The target was a DUF3577 domain-containing protein from Betaproteobacteria.

Target sequence: MSESSQASSQPSYFNLHVEGVGYLNRVRTVKPKKGQEFLACTVAALRGSDSDVSYTKFDCRVSGADAQAIVKRLENDVAADKSVIIGFRIADIYPEMFTFEKGDRKGQPGVSIKGRLLRIKFAKVNGEPIDVPQPARAEEHESVPF

Starting minibinder sequence: QSPEFFQNLAKNMAKMMLEQMKDEADRGEADDDEDADPEALKERAERMGKNQAKQLVDFLKEFRQ

Nothing was measured in a lab: the structures were predicted, and each effect was judged from the modelled interface.

## Mutant 1: L56I/E62V

The predicted effect of L56I/E62V, in the binder's second helix, was strongly negative. I56 still packed against target L46 and added Y23, while V62 gave up the salt bridge to target K124. Binder Q55 also lost its hydrogen bond to the K124 backbone. The starting design remained the parent sequence.

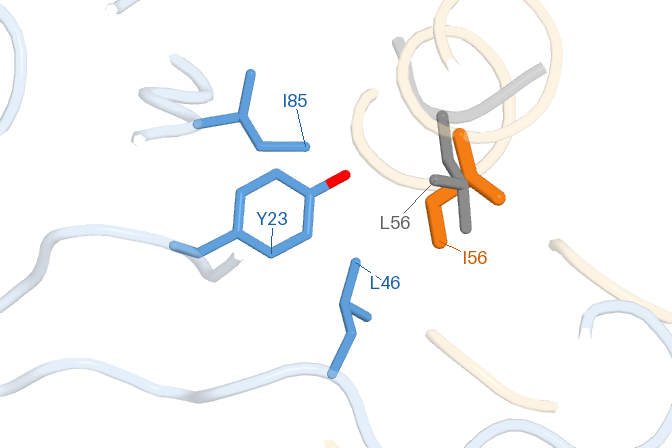
L56I, with the old side chain in gray, the new one in orange and target Y23, L46 and I85 in blue. Only one of the repeated predictions is pictured each time, with dashes for its possible hydrogen bonds; the description keeps to bonds found in a majority of the models.

## Mutant 2: D23M/D26Q

In the first helix, D23M/D26Q was predicted to be neutral and was not kept. Both aspartates had formed salt bridges with target R105. M23 instead lay against target F100, and Q26 hydrogen-bonded to target D104 and R105 while keeping its backbone bonds to E101 and K102, which may have compensated.

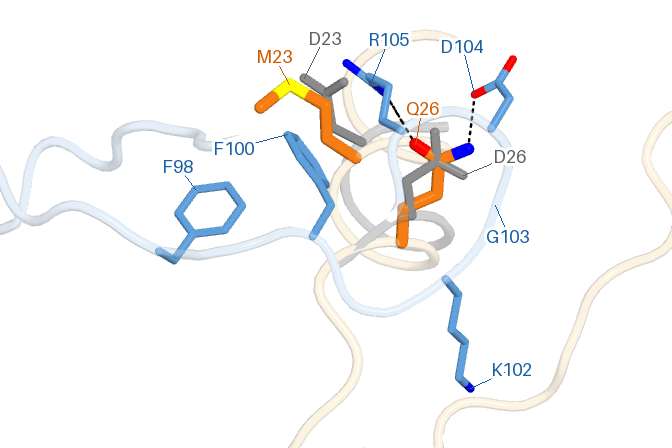
D23M and D26Q beside target F100, K102, D104 and R105.

## Mutant 3: Q52R/F59Y

Q52R/F59Y, in the second helix, made no appreciable predicted difference, so the parent sequence stood. R52 retained the contacts with target Y23 and traded a hydrogen bond to target Y55 for one to N25. Y59 covered target V21, I85 and F122, as phenylalanine had.

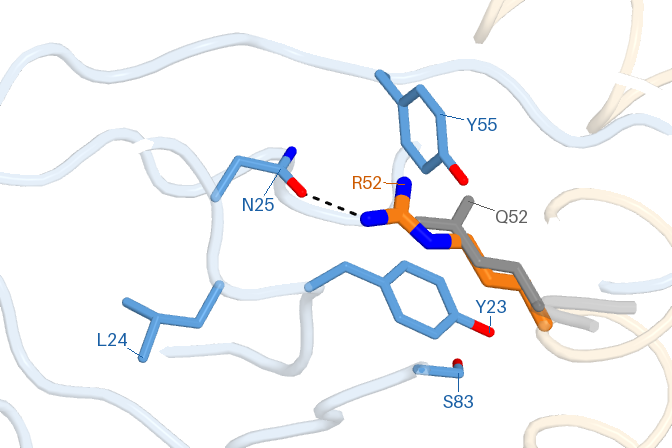
Q52R among target Y23, N25 and Y55.

## Mutant 4: R27F/G28Y

R27F/G28Y, where the first helix met the loop, had a strongly negative predicted effect and was discarded. F27 still touched target F98 but lost F100 and the salt bridge to D59. Y28 added packing against target F98 and E101. Either the lost charge pair or the loss of glycine's backbone freedom could have been responsible.

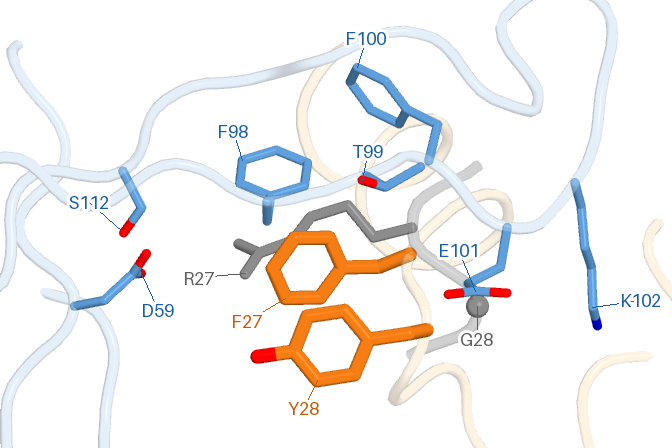
R27F and G28Y near target D59, F98, F100 and E101.

## Mutant 5: M16Y/R44A

For M16Y/R44A, one replacement in each helix, the predicted effect was negative, and neither was kept. Y16 stayed on target Y55 but shifted from target S54 to target A44. Shortening binder R44 removed its salt bridge to target D81, a plausible cost, though the bulkier tyrosine may have contributed.

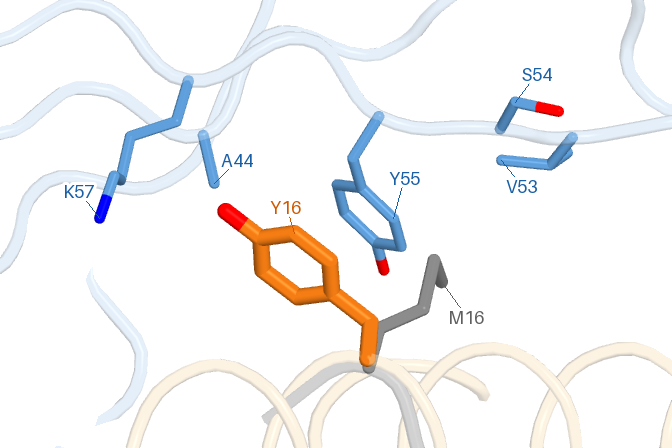
M16Y with target A44, S54 and Y55.

## Mutant 6: M16S/Q55H

M16S/Q55H came out neutral in the prediction and was set aside. The small S16 touched target Y55 but no longer S54. Binder H55 exchanged glutamine's hydrogen bonds to target S83 and K124 for one to the G127 backbone, resting against S83, N126 and G127. A loss and a gain may have cancelled.

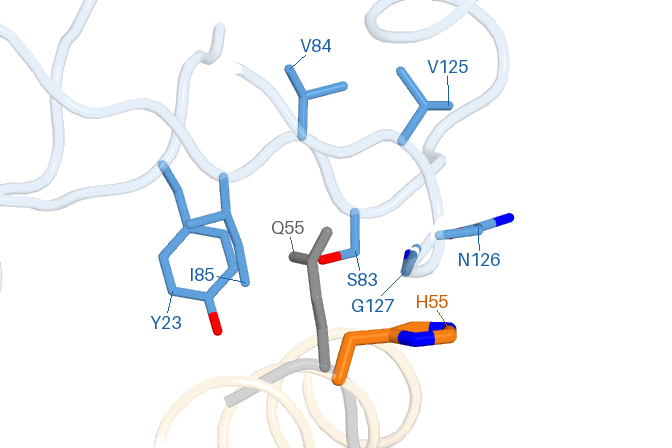
Q55H beside target S83, N126 and G127.

## Mutant 7: L9V/L56R

A strongly negative predicted effect ruled out L9V/L56R. The shorter V9, in the first helix, no longer reached target V53. R56 touched target L46, as leucine had, and also V53. Placing a charge among these nonpolar side chains was probably costly, although the two replacements were not separated.

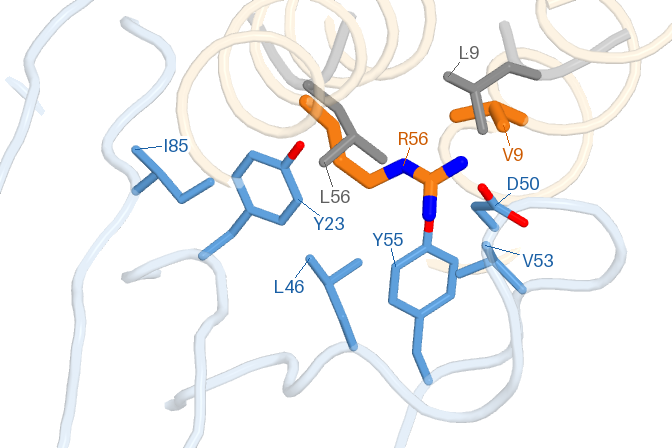
L9V and L56R around target L46, V53 and Y55.

## Mutant 8: R44H/M48I

The predicted effect of R44H/M48I, in the second helix, was negative, leaving the parent sequence unchanged. Both positions still touched target D81, but H44 offered a hydrogen bond in place of the salt bridge. Together with the R44A mutant, this suggested that D81 favored a positively charged partner.

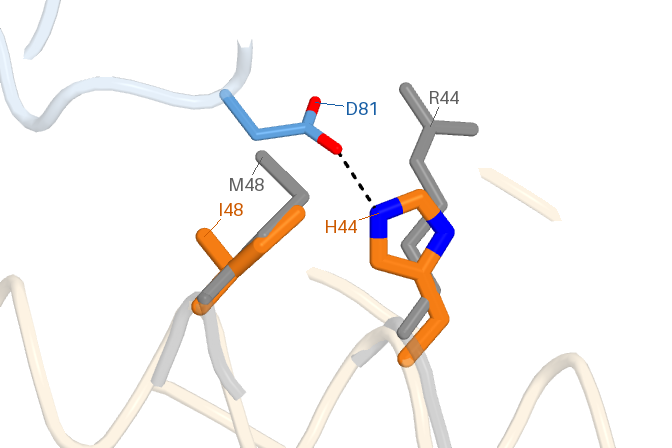
R44H and M48I facing target D81.

## Mutant 9: E24D/Q52V

E24D/Q52V was negative in the prediction and was dropped. D24, in the first helix, kept the salt bridge to target R26 and added one to K57. V52 lost glutamine's contacts with target Y23 and Y55 and only grazed S83 and I85, making the short, branched valine the likelier cause.

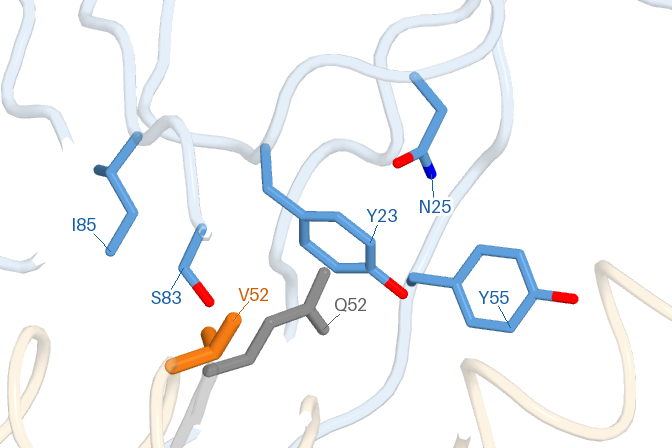
Q52V with target Y23, Y55, S83 and I85.

## Mutant 10: Q52R/Q55H

Q52R/Q55H had a positive predicted effect, and this mutant became the parent sequence. R52 held on to target Y23, touched S83 and hydrogen-bonded to N25 instead of Y55. H55 traded bonds to target S83 and K124 for contacts with the N126–G127 loop, where binder N51 also gained a hydrogen bond. Each replacement had appeared in a neutral mutant, so either they worked together or their earlier partners had masked a benefit.

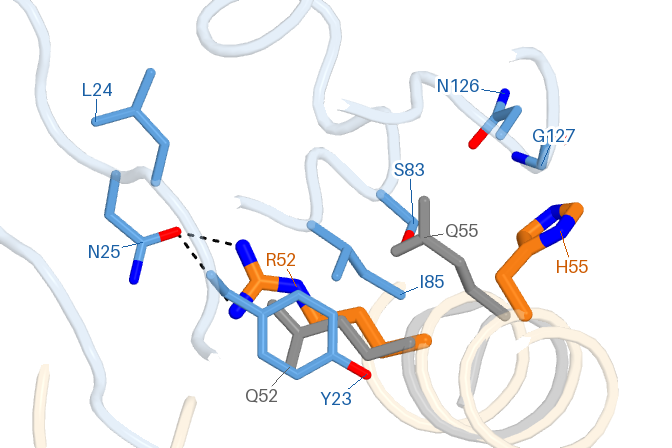
Q52R and Q55H among target Y23, N25, S83, N126 and G127.

## Mutant 11: M16I/R52W

Against the new parent sequence, the predicted effect of M16I/R52W was negative, and it was not retained. I16 met target Y55 as methionine had. W52 preserved the contacts with target Y23 and S83 but not the hydrogen bond to N25. With so little changed in the contacts, tryptophan's bulk or isoleucine's branching within a helix may have mattered.

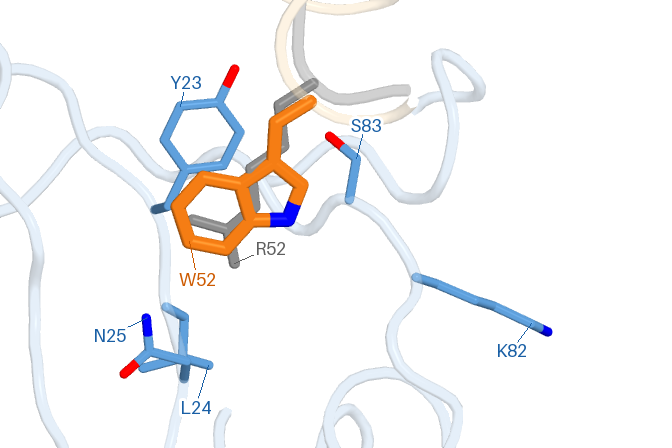
R52W beside target Y23, N25 and S83.

## Mutant 12: F5R/Q20V

F5R/Q20V, in the first helix, left the prediction essentially unchanged and was not adopted. R5 lost phenylalanine's packing against target D50 and found no lasting partner. V20 swapped a hydrogen bond to target N25 for nonpolar contact with Y55. Neither original contact appeared essential.

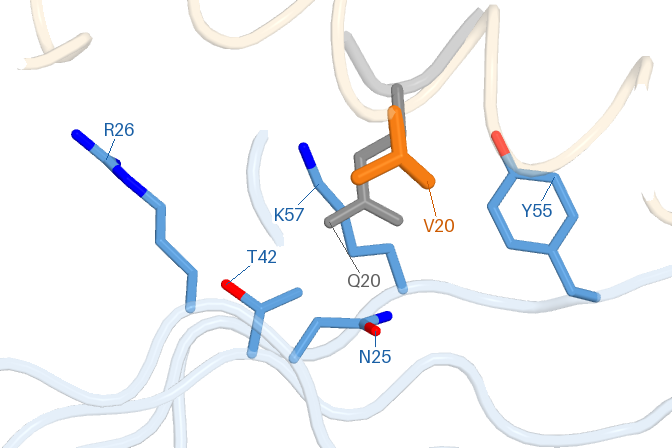
Q20V near target N25, Y55 and K57.

## Mutant 13: D23P/H55Y

D23P/H55Y gave a negative predicted effect, so the parent sequence stayed. P23 touched target F100 and lost the salt bridge to R105. Binder Y55 packed as histidine had, without the hydrogen bond to target G127. Proline lacks the backbone NH that helices rely on, so it may have unsettled the first helix.

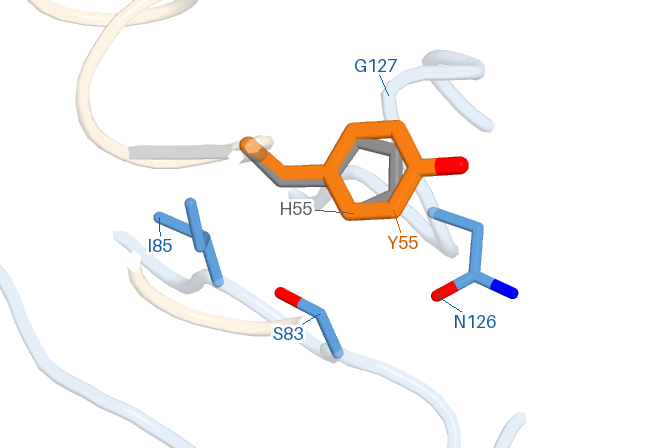
H55Y against target S83, N126 and G127.

## Mutant 14: E29Q/R52H

The predicted effect of E29Q/R52H was neutral, and neither replacement went forward. Q29, in the loop, lost the salt bridge to target R26. H52 maintained the contacts with target Y23 and S83 without bonding to N25, suggesting that this bond was dispensable.

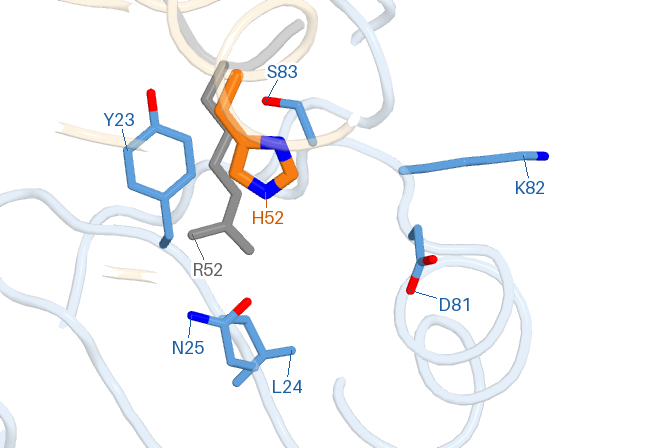
R52H with target Y23, N25 and S83.

## Mutant 15: N12R/H55F

No clear predicted change followed from N12R/H55F, which was not kept. In the first helix, N12 had only brushed target V53, whereas R12 packed against it, bonded to its backbone and formed a salt bridge with target D52. F55 retained histidine's packing but lost the bond to target G127, possibly offsetting those gains.

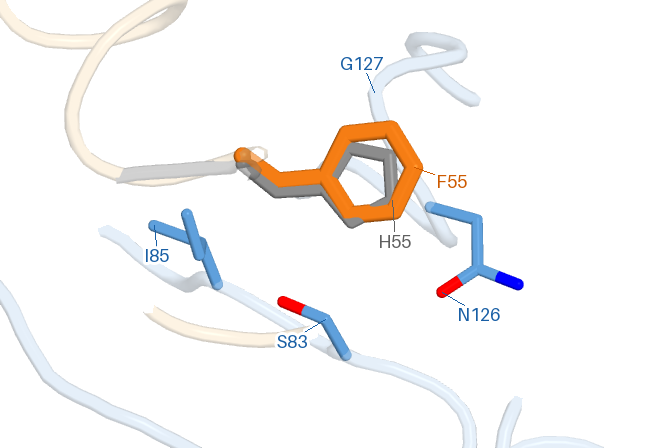
H55F beside target S83, N126 and G127.

## Mutant 16: E24Q/E62K

E24Q/E62K was neutral in the prediction, and the parent sequence stood. Q24 replaced the salt bridge to target R26 with a hydrogen bond. K62 put a like charge beside target K124, formerly its position's salt-bridge partner. Tolerance of this reversal pointed to L56I as the likelier problem in the first mutant.

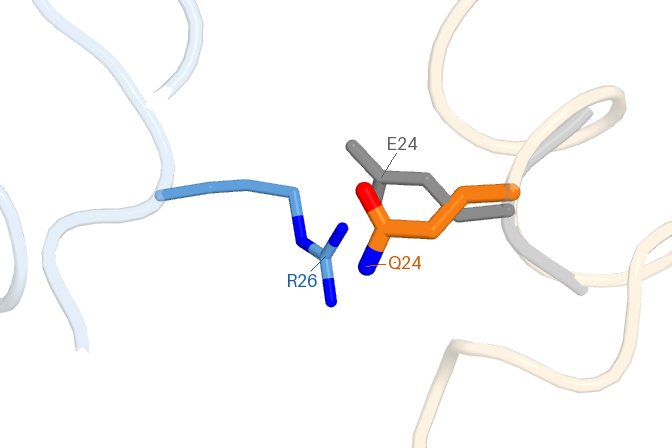
E24Q next to target R26.

## Mutant 17: F5H/M13F

F5H/M13F, in the first helix, had a neutral predicted effect and was left behind. H5 bonded to the backbone of target D50 instead of packing against that residue. F13 extended methionine's contact with target Y23 to L46, V53 and Y55. The contacts did not explain why broader packing brought no gain.

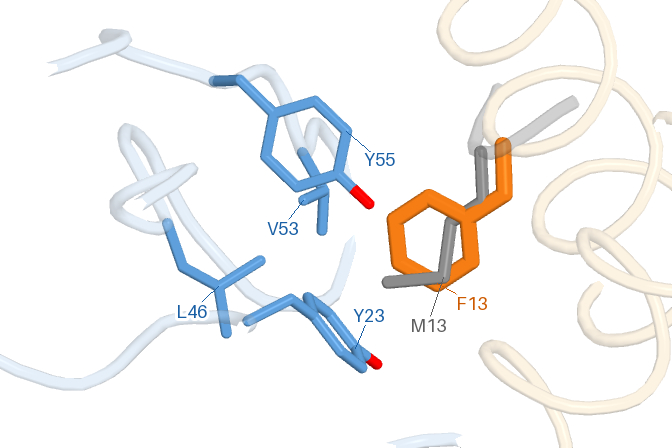
M13F among target Y23, L46, V53 and Y55.

## Mutant 18: M16L/E29L

For M16L/E29L the predicted effect was positive, and both replacements were kept. Where methionine had touched only target Y55, L16 also covered V53 and S54. L29 exchanged the salt bridge with target R26 for packing and a backbone hydrogen bond. Leucine plausibly suited both the strand surface and arginine's aliphatic stem, but neither replacement was tested alone.

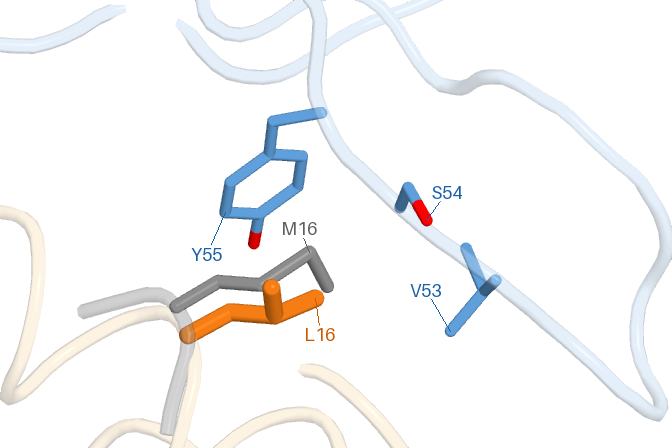
M16L against target V53, S54 and Y55.

## What the predictions favored

The best design overall carried M16L/E29L/Q52R/Q55H, and its interface was predicted with confidence.

Final sequence: QSPEFFQNLAKNMAKLMLEQMKDEADRGLADDDEDADPEALKERAERMGKNRAKHLVDFLKEFRQ

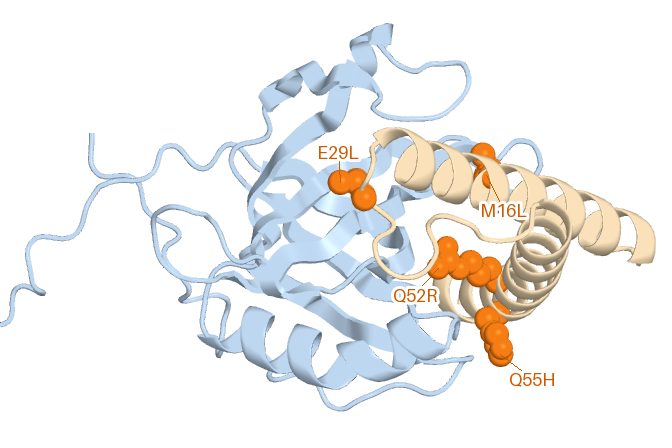
The final complex, with the target in pale blue, the binder in pale orange and side chains differing from the start as orange spheres.

Because replacements came in pairs, preferences at single positions remained inferences. Along the binder's first helix and loop, the predictions favored leucine at 16 over target V53–Y55, together with leucine at 29 against target R26. They also favored keeping binder R27 against target D59, F98 and F100, with glycine after it. Binder position 26 paired its backbone with target E101 and K102 as either aspartate or glutamine.

On the second helix, they favored arginine at 44 for target D81, leucine at 56 for target L46, and arginine at 52 with histidine at 55 to span target Y23, S83 and the N126–G127 loop. Either phenylalanine or tyrosine at 59 covered target V21 and F122. Binder positions 5, 12, 13, 20, 24 and 62 tolerated change without clear gain.

The predictions argued against charge or beta-branching at binder position 56, valine or tryptophan at 52, proline at 23, and removing R27 or R44. Shortening binder L9 and placing tyrosine or isoleucine at 16 also remained suspect.